Side-chain swaps in a minibinder against a DUF4276 family protein

The target is a DUF4276 family protein from Bacillota.

Target sequence: MKYLWTEDTGAGLHFWKLVNQLFFDDALVVESKESNQGLLDALAEIDIKEDDKYYIAFDCVVDNQDIRNKYRMLKSIEDKAEGKIIILDMICFEYLILAFDKLVAWTGTGKTDKIKIREEVLSAIENHRINLSKIDDEKTLQYLAGFKRYSTERVMKSLVGEFTQNEKWSVKGQLMGECWYKDCCVSEHTDSLRCGKPEIDDGSEKMRMLIKSEEVQRVIGEGII

Starting binder sequence: NPSGFTKKTLFALGEIAADIIKKIVKKIVDDDEEKQDKLHDKLADIVFDALVDIYFEIQKLSQ

Here is the predicted structure of the unmutated complex.
């Protein structure tokens, strides 16, 4: 049996269910463990059988030492589990959205300063965090300085909100997940602004574009394929 | 599990080890958070890898 476990309960869970449907013909058991600690607790309880595989979508917030310690333990387990436990090489779900090369066209945003900030942040990613020494852009530095409790994940969540559904996405990421999961991007359940109306705004095509992105293919190909 | 050394025990030992490492690092390295983090990470890599090795070796004895 092959499992895919995510810590996410909303849009991230729906994204992985769609990956299962489109890439794996629903062969995976996709489950939310509700948190990074929930993933660890569930992993501690399983008896790994010879033909079982576990793909773990761990939210790697390496800015936090406690999470960094847990991630290191998981990577050591992966290294010795003979291919039965695979930790997906992602920072968080929001990183996959931000790394989507057609995100600006997909969302139709006119926020030129946020487009630049996204480019600066993505190019400064090293070892699962933003390397501030690689950023010279003043607007980007001001944007990052605006966070009271800075973390790479919080920056990515804020930027995803700027592109996909601003305040709604940051508070209600499930709207994006519902659109992708139901193959209903153009339905009245989605904001018309998010779904736009040229050829890339078909709900199933929108999700196929995201899933076929270079970074999602890298994460899937390195872990699942 | 022949020894009672379960993955729960492994994760619990990892948490204890992380706490000990944190205390040791704070005593050895001056109040330089970046240096403390770097030393912590190096020690954690060694200790966690050793704990996981021990776990898997003990599981082999149950076969």
């Amino acid at each position: 049996m092959k499992y895919l476990w995510t810590e996410d309960t909303g849009a991230g869970l729906h994204f992985w269910k769609l990956v299962n449907q489109l890439f794996f013909d629903d062969a995976l058991v996709v489950e939310s463990k509700e948190s990074n600690q929930g993933l660890l607790d569930a992993l501690a309880e399983i008896d790994i059988k010879e033909d079982d595989k576990y793909y773990i979508a761990f939210d790697c917030v390496v800015d936090n030492q406690d999470i960094r310690n847990k991630y290191r333990m998981l990577k050591s387990i992966e290294d010795k589990a003979e291919g039965k436990i695979i930790i997906l090489d992602m920072i968080c779900f929001e990183y996959l959205i931000l790394a989507f090369d057609k995100l600006v066209a997909w969302t139709g945003t006119g926020k030129t300063d946020k487009i630049k900030i996204r480019e600066e942040v993505l190019s400064a990613i090293e070892n699962h965090r933003i390397n501030l020494s690689k950023i010279d852009d003043e607007k980007t530095l001001q944007y990052l300085a605006g966070f009271k409790r800075y973390s790479t994940e919080r920056v990515m969540k804020s930027l995803v909100g700027e592109f996909t559904q601003n305040e709604k996405w940051s508070v209600k990421g499930q709207l994006m997940g519902e659109c992708w999961y139901k193959d209903c991007c153009v339905s009245e359940h989605t904001d018309s602004l998010r779904c736009g109306k040229p050829e890339i705004d078909d709900g199933s095509e929108k999700m196929r574009m995201l899933i076929k992105s270079e970074e999602v293919q890298r994460v899937i190909g390195e872990g699942i394929i | 599990n022949p020894s009672g050394f379960t993955k729960k025990t492994l994760f619990a030992l990892g948490e204890i080890a992380a706490d000990i490492i944190k205390k040791i690092v704070k005593k050895i390295v001056d109040d330089d958070e970046e240096k403390q983090d770097k030393l912590h990470d190096k020690l954690a890599d060694i200790v966690f890898d050793a704990l996981v090795d021990i776990y898997f070796e003990i599981q082999k004895l149950s076969q």

All structures and effects on binding described here come from computation, and none from experiment.

Against the target, K8N makes for a worse predicted binder than the starting design. Lys8, in the binder's first helix, lies against target Glu45 and forms a salt bridge with it. The shorter, neutral asparagine only grazes target Ala44, so the lost charge pair probably explains the decline.

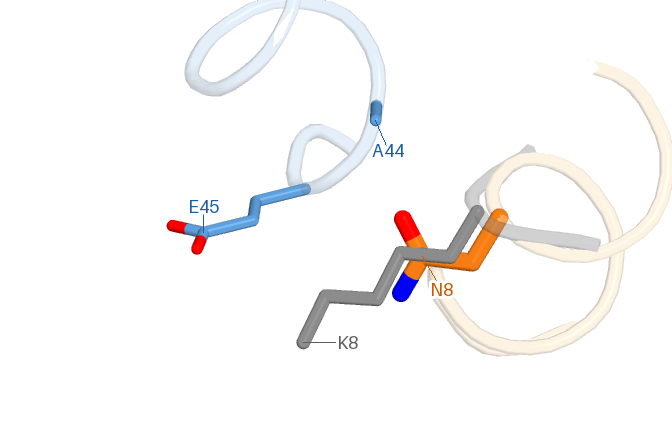
K8N beside target Ala44 and Glu45, with the old side chain in gray, the new one in orange and target residues in blue. These views use one predicted model apiece and draw its polar contacts as dashes; the text counts only contacts that most of the models share.

The D49W variant is predicted to perform far worse than the running best, still the starting design. In the binder's second helix, Asp49 hydrogen-bonds to target Ser76 and pairs with target Lys80. Tryptophan cannot be placed reliably, so a mismatch between its bulky, uncharged ring and this polar site is only an inference.

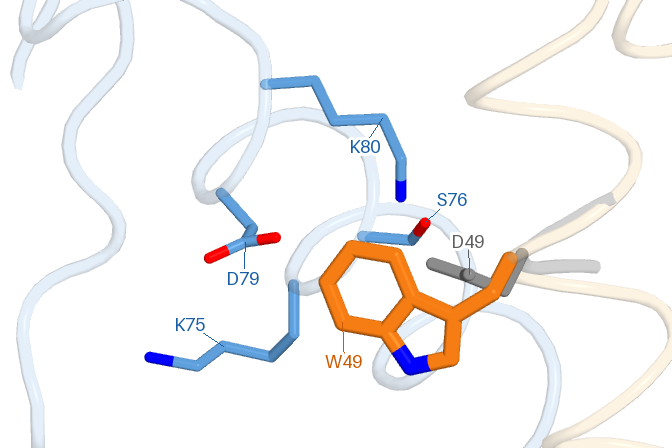
D49W laid onto the earlier design's pose, with target Lys75, Ser76, Asp79 and Lys80.

F48A leaves the binder's modelled hold on the target looser. Phe48, in the binder's second helix, rests against target Asn69, Arg72 and Met73. The geometry with alanine is uncertain, but a lone methyl group is presumably too small to cover that surface.

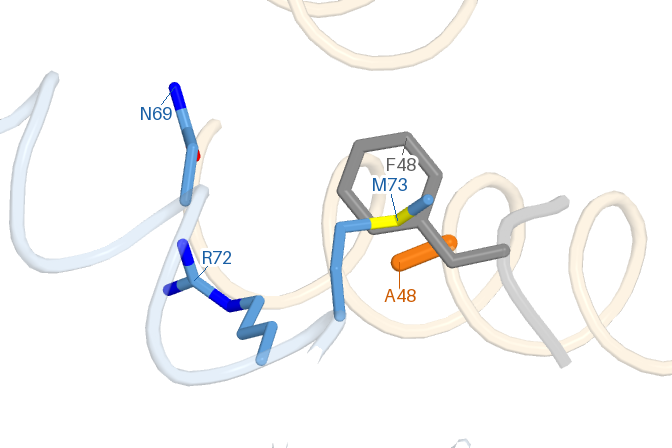
F48A with target Asn69, Arg72 and Met73.

F48L is predicted to benefit binding, and this variant becomes the running best. Leucine retains the contacts with target Asn69 and Met73, while target Arg72 now meets binder Ala44 instead. Farther away, binder Lys7 loses its packing against target Leu43 and Ile46. Together with the alanine result, this suggests that the site needs some hydrophobic bulk but accommodates a branched chain better than a ring.

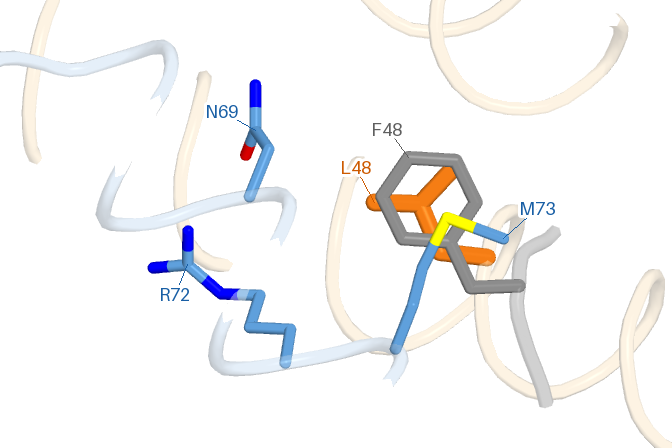
F48L with target Asn69, Arg72 and Met73.

The D41S variant shows poorer computed binding. Asp41, in the binder's second helix, forms salt bridges with both Arg68 and Arg72 of the target, whereas serine offers only a hydrogen bond to Arg72. Contacts also shift elsewhere, with binder Leu10 and Leu48 both leaving target Met73. A negative charge between the arginines appears hard to replace with a hydroxyl.

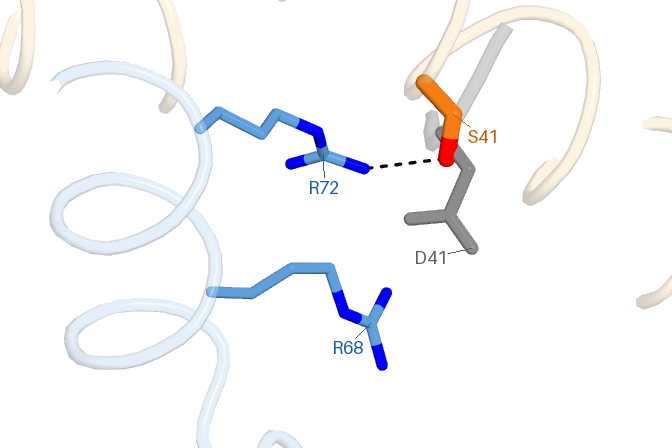
D41S with target Arg68 and Arg72.

Predicted binding with D49Y worsens. The binder's new tyrosine lies against target Arg72 and Ser76 but gives up the aspartate's hydrogen bond to Ser76 and salt bridge to target Lys80. Binder Val52 and Asp53 also stop packing against that lysine. Both aromatic swaps at position 49 suggest that added surface does not repay the loss of these polar bonds.

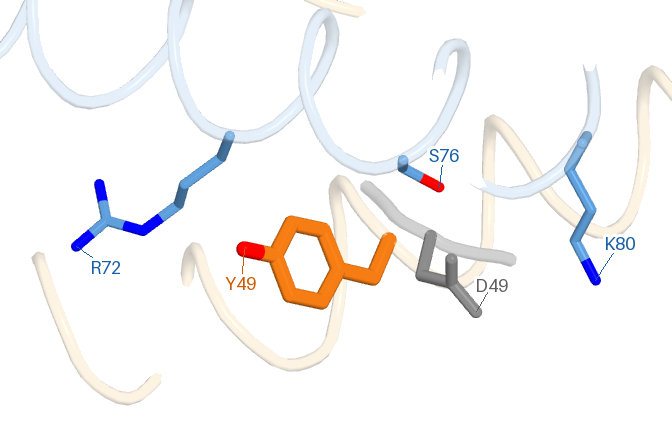
D49Y with target Arg72, Ser76 and Lys80.

F11M makes for a worse binder in the predictions. From the binder's first helix, Phe11 spans a hydrophobic patch formed by target Leu40, Ala44, Met73 and Ile77. Methionine reaches only Met73. Although it is also nonpolar, its thin, flexible chain probably cannot fill the patch as the broad ring does.

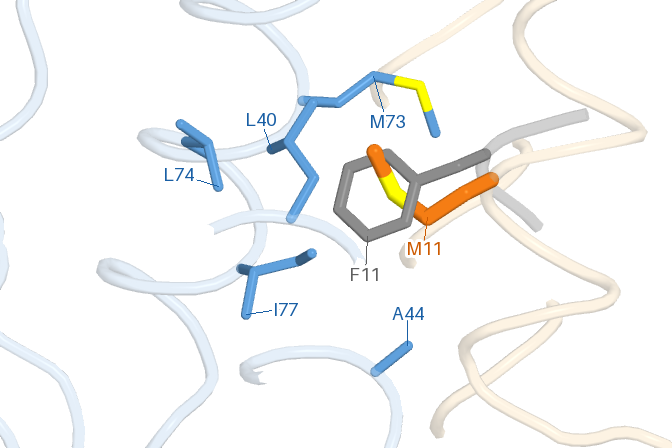
F11M with target Leu40, Ala44, Met73, Leu74 and Ile77.

Against the target, the F11Y variant is expected to perform far worse than the running best. Tyrosine keeps the ring against target Ala44 and Ile77 but loses Leu40 and Met73. Those losses alone hardly explain so large a drop, since methionine keeps even less contact. A plausible further cost is placing a polar hydroxyl in a close-fitting, nonpolar site.

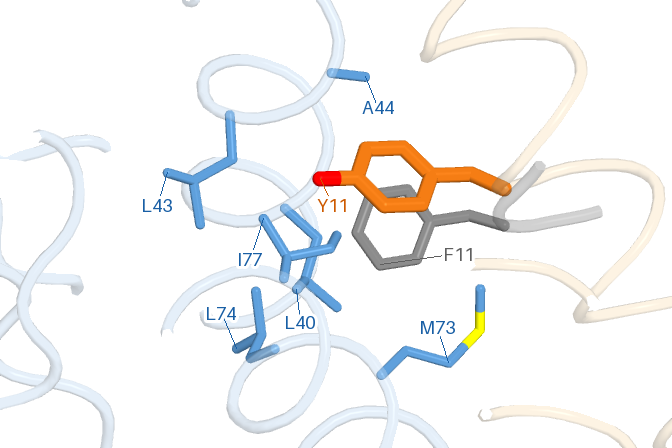
F11Y with target Leu40, Leu43, Ala44, Met73, Leu74 and Ile77.

V52H leaves the predicted hold on the target much looser. Val52, in the binder's second helix, nestles against target Ser76, Ile77 and Lys80. No dependable placement emerges for histidine, whose larger, polar ring may simply not fit where the compact valine sits.

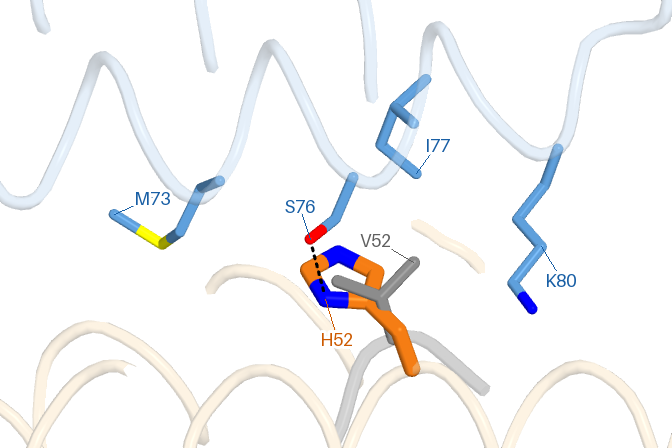
V52H with target Met73, Ser76, Ile77 and Lys80.

Relative to the running best, L10A is predicted to be detrimental to binding. Leu10, in the binder's first helix, touches target Met73, while alanine makes no lasting contact. New hydrogen bonds appear elsewhere, including one from binder Glu15 to target Gln37, but they apparently do not offset the lost hydrophobic packing.

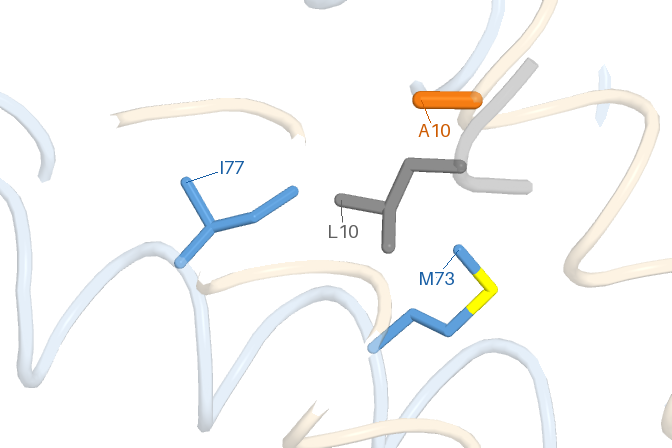
L10A with target Met73 and Ile77.

The D53S variant shows better predicted binding, and the swap joins F48L in the running best. Asp53, in the binder's second helix, forms a salt bridge with target Lys80, which serine only brushes. The contacts do not explain the gain. One possibility is that binder Asp49 already satisfies this lysine, making another carboxylate nearby more costly than useful.

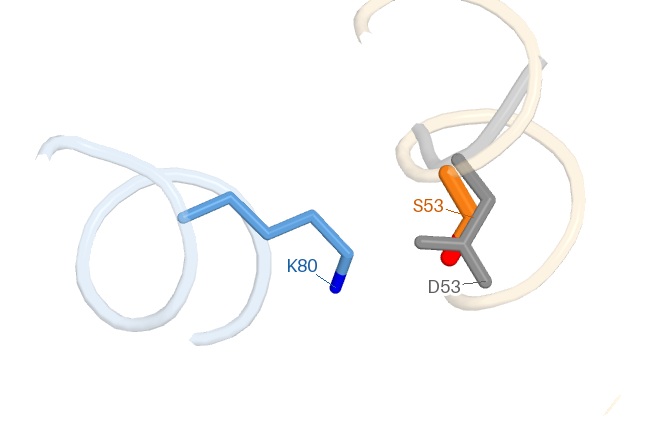
D53S with target Lys80.

Computed binding with S62A holds at about the same level, and the swap is not carried forward. Neither serine nor alanine makes a persistent target contact from this position near the binder's C-terminus, which is consistent with the hydroxyl mattering little.

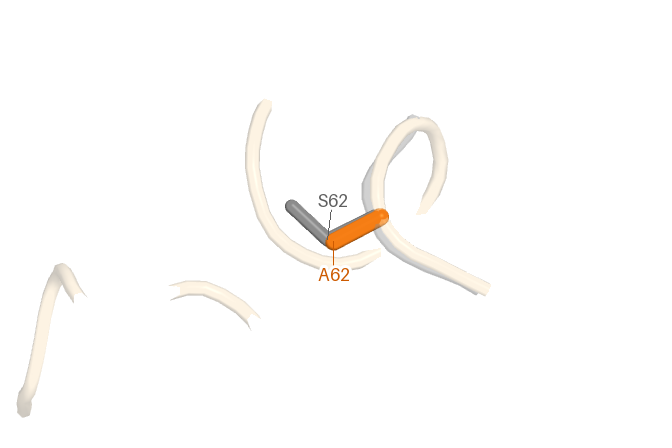
S62A, with no target residue near enough to be drawn.

Against the target, K7L makes for a better predicted binder and is added to the running best. Lys7, in the binder's first helix, touches target Leu43 and Ala44 and hydrogen-bonds to the backbone of target Ile46. Leucine trades that bond for packing against Ala44 and Ile46. Next door, binder Lys8 gains a backbone-to-backbone hydrogen bond with target Ala44 and recovers its salt bridge to target Glu45, although binder Phe11 loses target Leu40 and Met73. A nonpolar side chain may seat this end of the helix better.

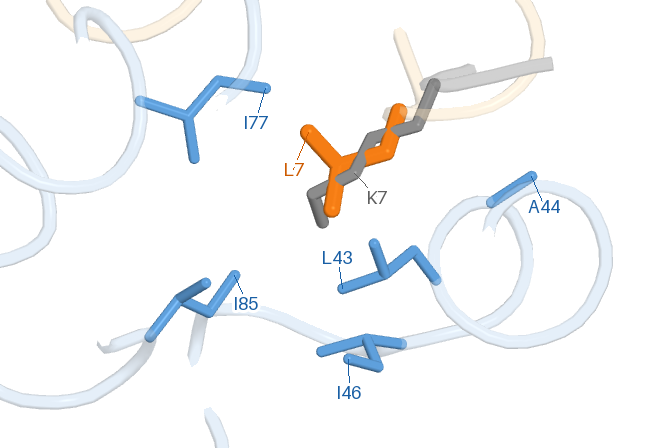
K7L with target Leu43, Ala44, Ile46, Ile77 and Ile85.

The A44Q variant is modelled as performing worse than the running best. The binder's Ala44, in its second helix, sits against target Arg72. Glutamine contacts target Asn69 instead, and binder Phe11 exchanges target Leu74 for Met73. The longer side chain may disturb the close approach that alanine allows.

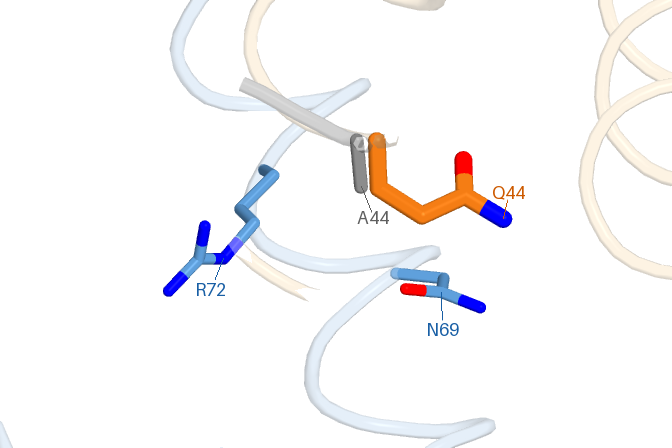
Binder swap A44Q with target Asn69 and Arg72.

E15Y leaves the computed hold on the target about as it was and is not kept. Glu15, in the binder's first helix, forms a salt bridge with target Lys70, and tyrosine packs against the same lysine. Binder Phe11 regains target Leu40 and Met73, while binder Asp41 loses its packing against target Arg68. The gains and losses seem to cancel.

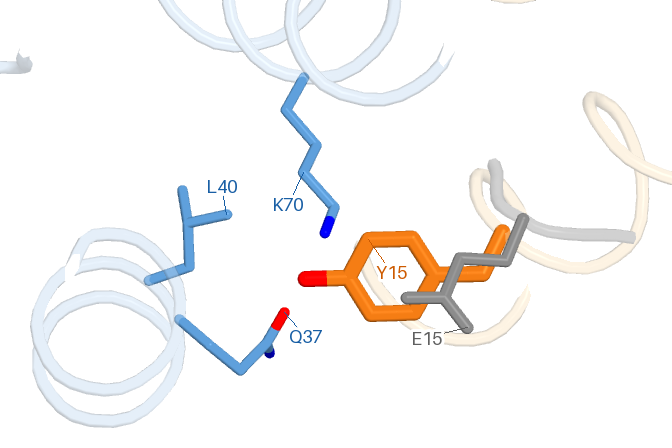
E15Y with target Gln37, Leu40 and Lys70.

D37K is predicted to be roughly neutral for binding, so the running best stands. Asp37, in the binder's second helix, hydrogen-bonds to target Gln65 and pairs with target Arg68. Lysine loses both interactions and brings its positive charge near target Arg129, while the packing of binder Asp41 moves from target Arg68 to Arg72. These contacts do not account for the tolerance.

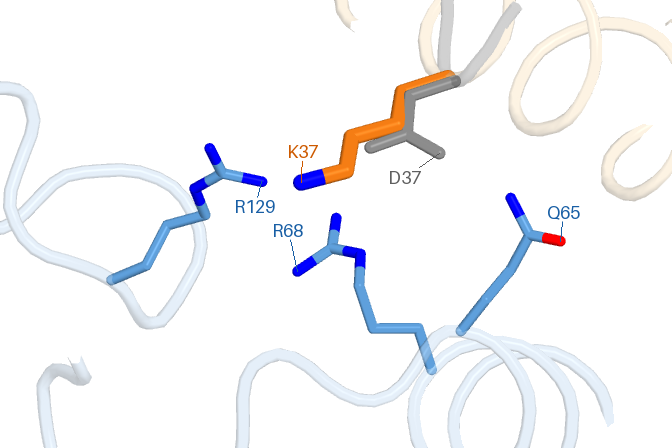
D37K with target Gln65, Arg68 and Arg129.

The best design overall is K7L/F48L/D53S. It is predicted to bind far better than the starting design, and its interface is modelled with confidence.

Final binder sequence: NPSGFTLKTLFALGEIAADIIKKIVKKIVDDDEEKQDKLHDKLADIVLDALVSIYFEIQKLSQ

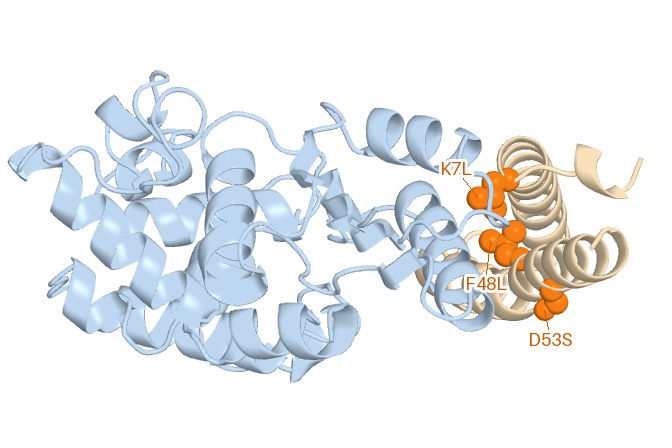
The final complex, with the target in pale blue, the binder in pale orange and the K7L/F48L/D53S side chains as orange spheres.

The predictions favor a binder that covers the target's nonpolar surface around Ala44, Ile46, Met73 and Ile77 with hydrophobic side chains of well-matched size. On the binder's first helix, that means leucine at positions 7 and 10 and phenylalanine at 11. On its second, it means leucine at 48, valine at 52 and a small alanine at 44. Binder Phe56 also lies against target Ile48, Ile77, Lys80 and Ala81, though no variant tests it.

Around this core, the predictions favor particular charge pairs: binder Lys8 with target Glu45, binder Asp41 with target Arg68 and Arg72, and binder Asp49 with target Lys80. Other salt bridges appear dispensable, since serine is preferred to aspartate at binder position 53, and positions 15 and 37 tolerate the swaps tried. The binder changes most to be avoided are tyrosine at 11, tryptophan at 49 and histidine at 52. Smaller predicted penalties follow from trimming position 10 or 48 to alanine, placing methionine at 11, glutamine at 44 or tyrosine at 49, and removing the charge at 8 or 41.